# Tuning an antibody against a DUF4326 protein

The target was a DUF4326 domain-containing protein from Actinomycetes, possibly one domain of it: MTPRQIALDTEPRRLQRRRTKGWRAPASAVYVGRGSRWGNPFMLAPAASQRGGLLDMWAVEYKGRKLGRWDDSAAARADAVDRYSRWIRETGQADLVAQARRELAGRDLMCWCKTTDPCHADVLLRLANGGRA

The starting binder was an antibody Fv: VH: QVQLQQSGPRLVRPSQTLSLTCAISGDSITSSVSILSWIRQSPSRGLEWLGRTIYSVSPYNDYAVSVKSRITVNPDTSRNQFTLQLNSVTPEDTALYYCARSSQDSSDKELDYWGQGTLVTVSS VL: QSALTQPASVSGSPGQSITISCTGTSSNIGYSDLVSWYQQHPDKAPKVLLYDLSERPSGVSSRFSGSKSGNTASLTISGLQAEDQADYHCSSKARDSPYVFGGGTKLTVL

A model of the two together, with the target as the first chain:
């Protein structure tokens, strides 16, 4: 990873990756979404209410196991982020944490999530820049 | 049992900021994902959802379009409470204001908890 | 104006069944089964009667039932009792908002 001049007067932030024509990722930003080593293993899946039929709820899943259902995707994302925060602090993730501190410090982090939505990138930002997860 | 207790001024002058506080007892807003809302009620509009904060590792806020430019909802985890600030109020903001906490997912079957309500009058 | 339309008032006699309608659009009631009904007695906060269209919380009488057809949700109260006299509000998840509300219905028990 090529070092880049860090802007002295700005803190690293979340960015939303876009599919719009002409959009390009900043060279200094790191993609932390699904498919990267930084991805949140707690994923959202559509789910039905107890009545069935309509998929108007959201489940949080980890390795195929359903952990909870929410009537709102923002709440489900918040739950997935909360679970990620606890998971990444477990001893089994010590190497990943060390790697995050080496590679993500001072860099903007990019994901498909809207910047106003809950996202595990906030956990990574704090973790990599000297904070707690 | 979870209880929500509201506090704040009942009279606010036009153009000022309405500020209300909702204190939660019986559970911590950091023990699980918390969905904390403000709702108001007036004779002309009935119940109106204003906004919420969804707290996990940090707050994520979501506001009704009608007030989005003037509203802020903040959790205060150290005091186990959350606040409403509504800027630049007019007499149309006169209403009975409620805070509410939403239940967790549907498998938990817990229900919304509501504060006692605070009647706020906006008048000179 | 309210996103969901309810009749302003409804009346019934003790022992009767009554129905309160809540009409929205394909962007709210037609979009989601996450419809709730609230009962509000004078000077009290609203209390959840039904959630997820037809589910009753613990402690709510089976006399209260909910359903929908198309863009209209309905609250039915069977065996009407004097203490049912209150305001009733519907709400629904919508495409653009977690909550939209009806204007409320005043139920009078005669």
């Amino acid at each position: 990873m090529t070092p880049r001049q860090i802007a002295l007067d700005t803190e690293p932030r979340r960015l939303q990756r876009r599919r719009t024509k002409g959009w390009r990722a900043p060279a200094s930003a790191v993609y932390v979404g699904r498919g990267s080593r930084w991805g949140n293993p707690f994923m959202l899946a559509p789910a039905a209410s107890q009545r069935g039929g309509l998929l108007d709820m959201w489940a949080v899943e980890y390795k195929g196991r359903k952990l909870g259902r929410w009537d709102d995707s923002a709440a489900a994302r918040a739950d997935a982020v909360d679970r990620y925060s606890r998971w990444i602090r477990e001893t089994g993730q010590a190497d990943l944490v060390a790697q995050a501190r080496r590679e993500l410090a001072g860099r903007d982090l990019m994901c498909w999530c809207k910047t106003t939505d809950p996202c595990h990138a906030d956990v990574l930002l704090r973790l990599a820049n000297g904070g707690r997860a | 049992q979870v209880q929500l207790q509201q506090s704040g001024p009942r009279l606010v002058r036009p153009s000022q900021t309405l500020s209300l506080t909702c204190a939660i007892s019986g559970d911590s807003i950091t023990s699980s994902v918390s969905i904390l809302s403000w709702i108001r009620q007036s004779p002309s509009r009935g119940l109106e959802w204003l906004g919420r904060t969804i707290y996990s590792v940090s707050p994520y806020n979501d506001y009704a379009v009608s007030v989005k430019s003037r509203i802020t909802v903040n959790p205060d985890t150290s005091r186990n409470q959350f606040t409403l600030q509504l800027n630049s109020v007019t007499p149309e903001d006169t209403a009975l204001y409620y805070c509410a906490r939403s239940s967790q997912d549907s498998s938990d079957k817990e229900l919304d908890y509501w504060g006692q309500g605070t009647l706020v009058t906006v008048s000179s | 104006q309210s996103a969901l339309t309810q009749p302003a008032s409804v009346s019934g006699s003790p022992g009767q069944s009554i129905t309160i309608s809540c009409t929205g659009t394909s962007s709210n009631i037609g979009y989601s089964d996450l419809v709730s009904w609230y009962q509000q007695h004078p000077d009290k906060a609203p209390k959840v009667l039904l959630y997820d269209l037809s589910e009753r919380p613990s402690g709510v009488s089976s006399r209260f039932s909910g359903s929908k057809s198309g863009n209209t949700a309905s609250l039915t109260i069977s065996g009407l009792q004097a203490e049912d006299q209150a305001d009733y509000h519907c709400s629904s998840k919508a495409r653009d908002s977690p909550y939209v509300f009806g204007g409320g219905t005043k139920l009078t028990v005669l």

Every structure and binding verdict here came from computation rather than measurement. Residues are numbered sequentially along each chain.

At the start, heavy-chain V33, I35 and D105 gathered around target W70, a strand residue. In CDR-H2, R52 formed a salt bridge with target D72, while I54, S56 and V57 lay against the target's helices. Light-chain S32, D33 and K93 hydrogen-bonded to target D56. Each design was compared with the reference, meaning the best design so far.

## 1. Heavy-chain D108G

Under D108G, predicted binding was better, and this design became the reference. The CDR-H3 aspartate had no stable partner, and glycine only grazed target M57 and D71. Removing a negative charge near D71, or freeing the loop's backbone, may have helped.

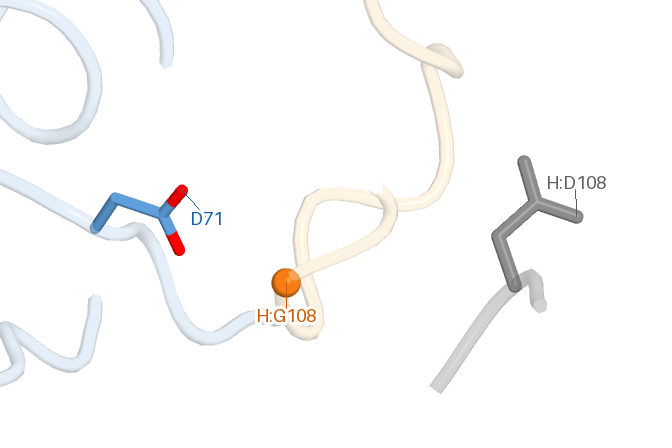
Heavy-chain D108G near target D71, overlaid with the old residue in gray, the new in orange and the target in blue. Only one of the repeated predictions is pictured each time, with dashes for its possible hydrogen bonds; the discussion ignores those that don't recur across predictions.

## 2. Heavy-chain V33I

V33I was expected to weaken the complex greatly. In CDR-H1, valine rested against target W70, A78 and D79. Isoleucine kept those contacts and reached D82, but its extra carbon may have crowded an already snug site.

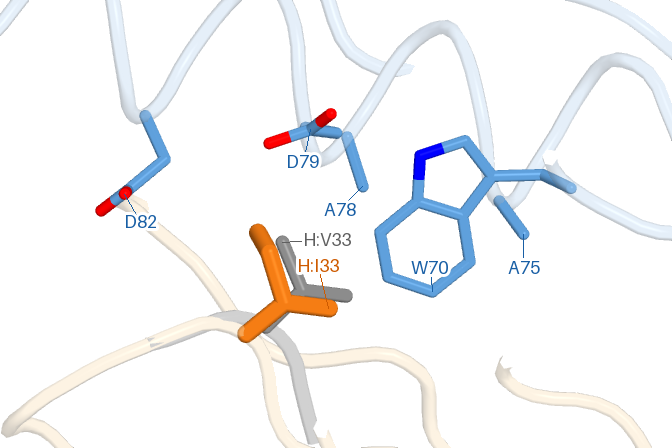
Heavy-chain V33I among target W70, A78, D79 and D82.

## 3. Heavy-chain G108Y + light-chain D33I

With G108Y + D33I adopted, the target was predicted to be held more weakly. The tyrosine found no lasting contact. In CDR-L1, isoleucine lay against target S49 and Q50, giving up a salt bridge to R51 and a backbone hydrogen bond to D56. Those polar losses plausibly hurt, though neither substitution was tested alone.

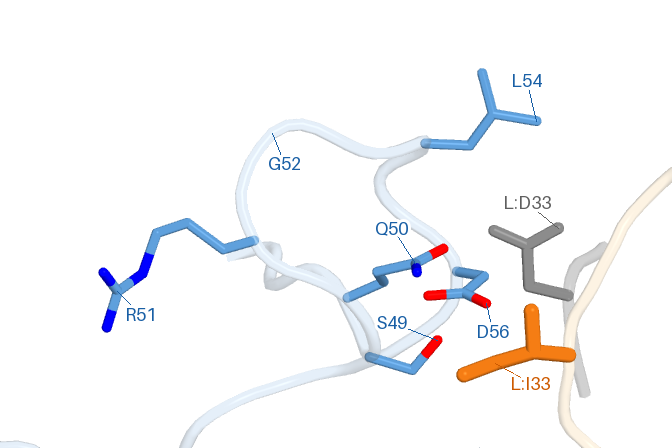
Light-chain D33I with target S49, Q50, R51 and D56.

## 4. Heavy-chain Q104I + light-chain P98L

Under Q104I + P98L, modelled binding was far worse. The CDR-H3 isoleucine met target W70 more fully than glutamine had, while the CDR-L3 leucine lost proline's faint contact with target D72. Contacts with target R51, L54 and R126 disappeared elsewhere, suggesting that the pair shifted the fit.

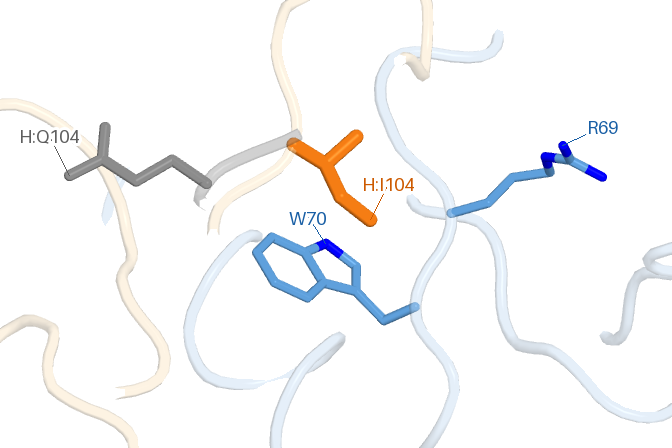
Heavy-chain Q104I beside target R69 and W70.

## 5. Heavy-chain S106D + light-chain S54D

S106D + S54D was expected to weaken the complex. The CDR-H3 aspartate brushed target L67, G68 and R69, where serine had no steady partner. The CDR-L2 aspartate turned a marginal contact with target R51 into a salt bridge. These gains may not have repaid the cost of drawing charged groups away from water.

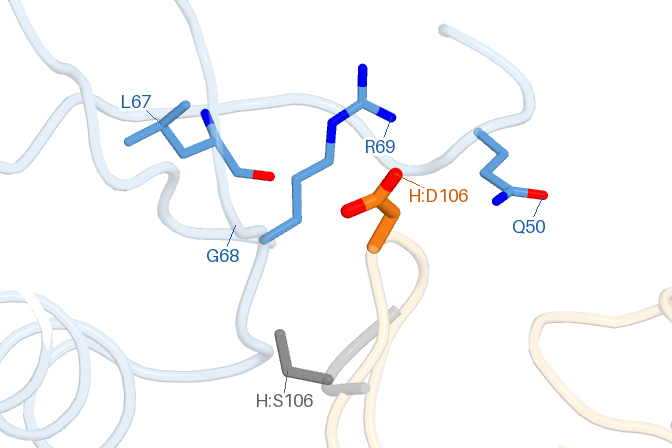
An overlay of heavy-chain S106D near target L67, G68 and R69.

## 6. Heavy-chain S106M

With S106M in place, the computed hold on the target was weaker. Neither serine nor methionine engaged the target consistently, so the effect was probably indirect. Light-chain L53 lost target R51, and light-chain K93 lost its hydrogen bond to the backbone of target D56.

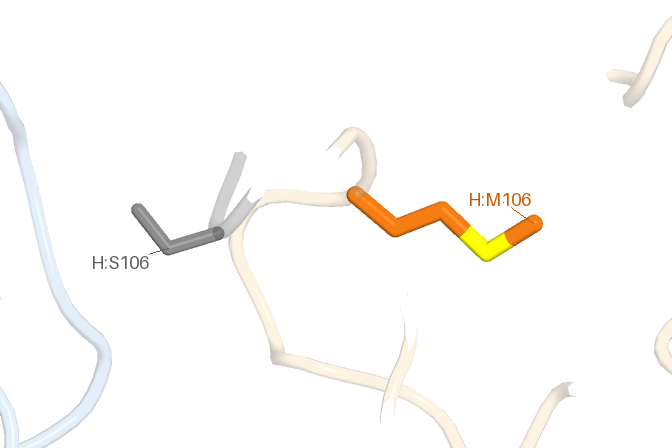
An overlay of heavy-chain S106M, with no target residue near enough to draw.

## 7. Heavy-chain S56D + S106E

Under S56D + S106E, predicted binding was far worse. Heavy-chain S56 had nestled against target A78 and hydrogen-bonded to its backbone, while S106 had no regular partner. The variant could not be placed reliably, leaving its contacts unknown. Repulsion from target D79 and D82 was one possible cause.

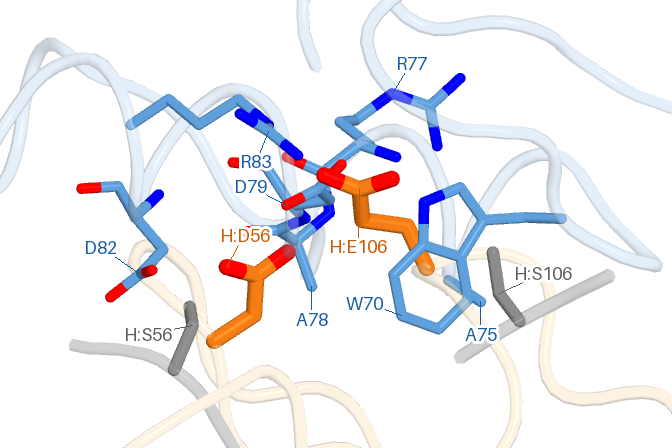
Heavy-chain S56D + S106E laid onto the reference pose, with target W70, A78, D79 and D82.

## 8. Heavy-chain V33F

V33F was expected to weaken the complex severely. Phenylalanine added target A75 to valine's contacts, but heavy-chain S56 lost its hydrogen bond to target A78. Together with V33I, this suggested a site with little room beyond valine.

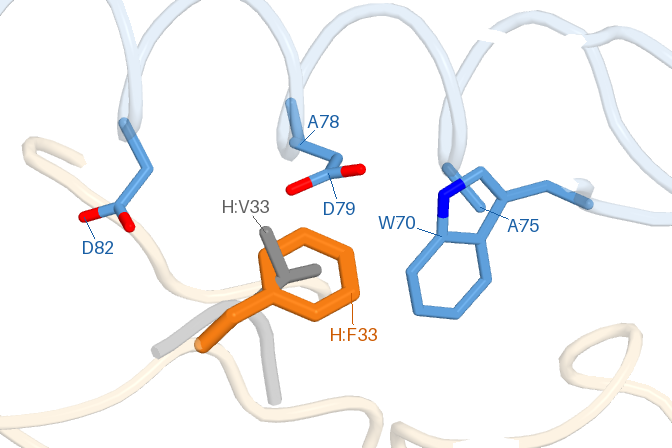
Heavy-chain V33F among target W70, A75, A78 and D79.

## 9. Heavy-chain S32G

With S32G adopted, the target was predicted to be held more tightly, and the substitution joined D108G in the reference. Serine and glycine alike only skimmed target D82 and R86, so the contacts did not explain the gain. Glycine may have let CDR-H1 settle more comfortably.

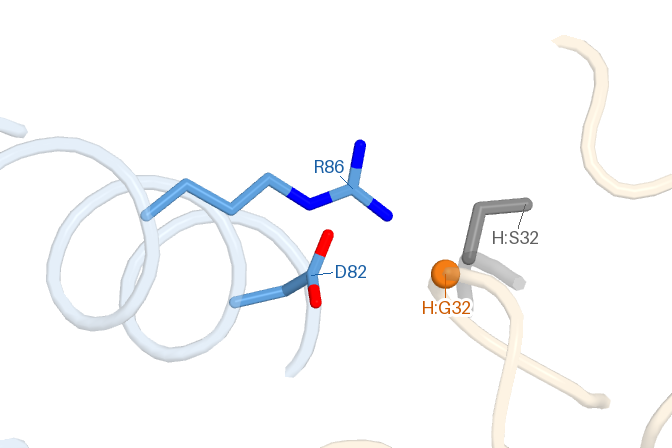
Heavy-chain S32G near target D82 and R86.

## 10. Light-chain S32T

Under S32T, modelled binding was essentially unaffected, and the reference stood. Threonine, which shares serine's hydroxyl, preserved this CDR-L1 position's hydrogen bond and close contact with target D56. The extra methyl group seemed tolerated.

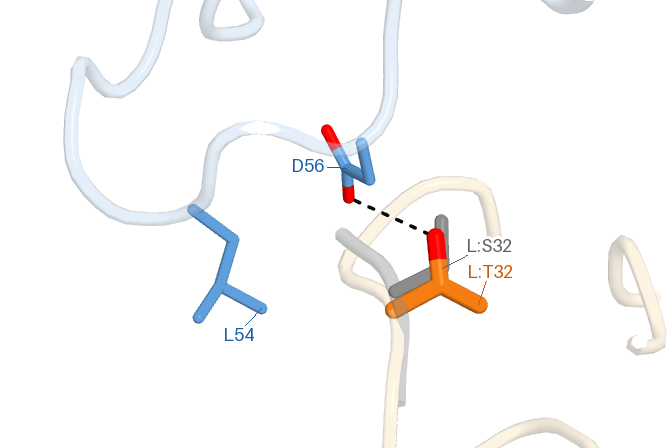
Light-chain S32T beside target L54 and D56.

## 11. Heavy-chain V57T + light-chain L53F

V57T + L53F was expected to weaken the complex sharply. Valine had touched target V81 and V123, a hydrophobic patch between helices, but the more polar threonine kept only V81. In CDR-L2, phenylalanine lost leucine's contact with target R51. Either change could have been responsible.

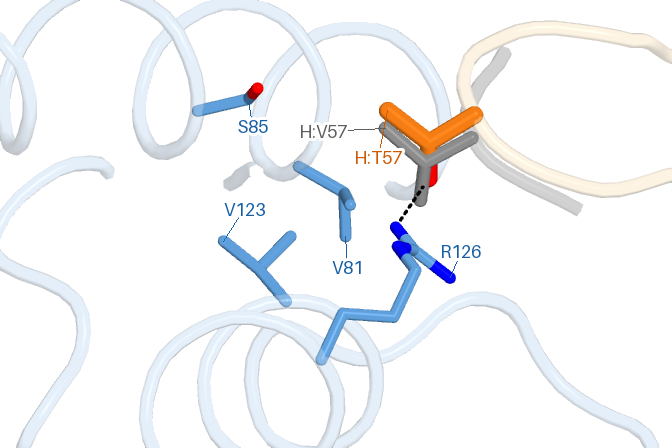
Heavy-chain V57T with target V81, S85, V123 and R126.

## 12. Heavy-chain S107I

With S107I in place, the predicted grip on the target was weaker. The CDR-H3 serine had lightly touched target Q50, M57, R69 and D71. Isoleucine leaned on Q50 and R69 alone, and its branched bulk may have constrained the loop.

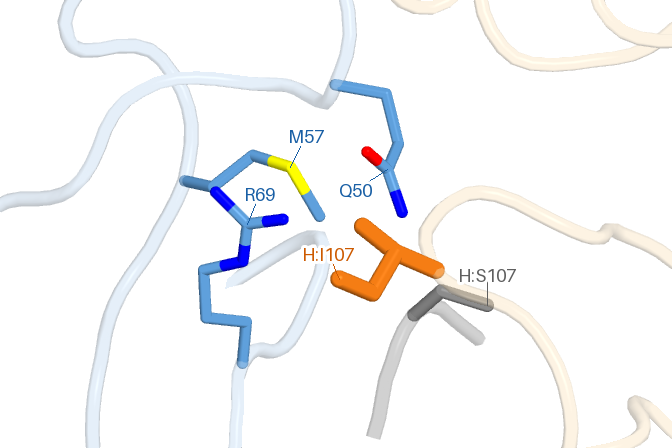
Heavy-chain S107I near target Q50, M57 and R69.

## 13. Light-chain D33N + L53V

Under D33N + L53V, computed binding was about the same, so neither was kept. Asparagine retained the backbone hydrogen bond to target D56, removed a like-charge pairing there, and traded target L54 for R51 and G52. Valine still reached target R51, as leucine had.

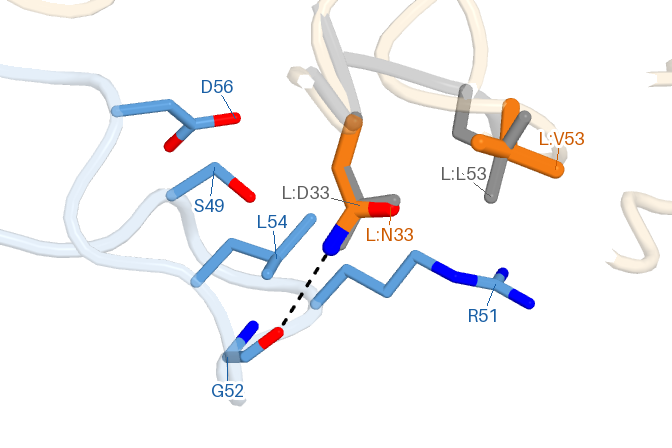
Light-chain D33N + L53V with target R51, G52, L54 and D56.

## 14. Heavy-chain S107G + K109R

S107G + K109R was expected to strengthen the complex, and both entered the reference. Glycine replaced serine's glancing contacts with a backbone-to-backbone hydrogen bond to target D71. Unlike the unengaged lysine, arginine lay against target M57, despite the nearby positive charge of target R69. Heavy-chain R52 also gained a salt bridge to D71. A closer CDR-H3 fit seemed likely, though neither substitution could be credited alone.

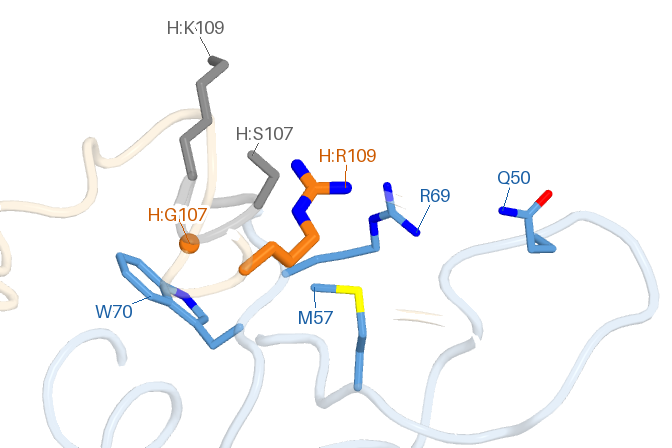
Heavy-chain S107G + K109R with target Q50, M57, R69 and W70.

## What this target wants

Design 14 was the best overall, predicted to bind far better than the start. It carried heavy-chain S32G + S107G + D108G + K109R: VH: QVQLQQSGPRLVRPSQTLSLTCAISGDSITSGVSILSWIRQSPSRGLEWLGRTIYSVSPYNDYAVSVKSRITVNPDTSRNQFTLQLNSVTPEDTALYYCARSSQDSGGRELDYWGQGTLVTVSS VL: QSALTQPASVSGSPGQSITISCTGTSSNIGYSDLVSWYQQHPDKAPKVLLYDLSERPSGVSSRFSGSKSGNTASLTISGLQAEDQADYHCSSKARDSPYVFGGGTKLTVL

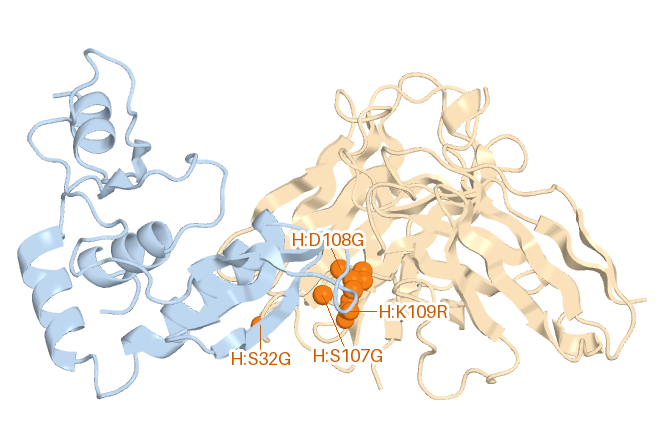
The final complex, with the target pale blue, the binder pale orange and changed side chains as orange spheres.

The predictions favored a compact hydrophobic center, with heavy-chain V33 and I35 on target W70, and heavy-chain V57 on target V81 and V123. Polar anchors surrounded it. Heavy-chain R52 paired with target D71 and D72, heavy-chain S56 bonded to target A78, and light-chain S32, D33 and K93 held target D56. Serine or threonine served at light-chain 32, and asparagine was tolerated at light-chain 33 alongside L53V.

In the heavy-chain loops, the predictions favored glycine at 32 and 108, serine at 106, and G107 together with R109. They argued against larger side chains at heavy-chain 33, 106 and 107 and, less certainly because the substitutions came in pairs, against an acid at heavy-chain 56 or a polar residue at 57.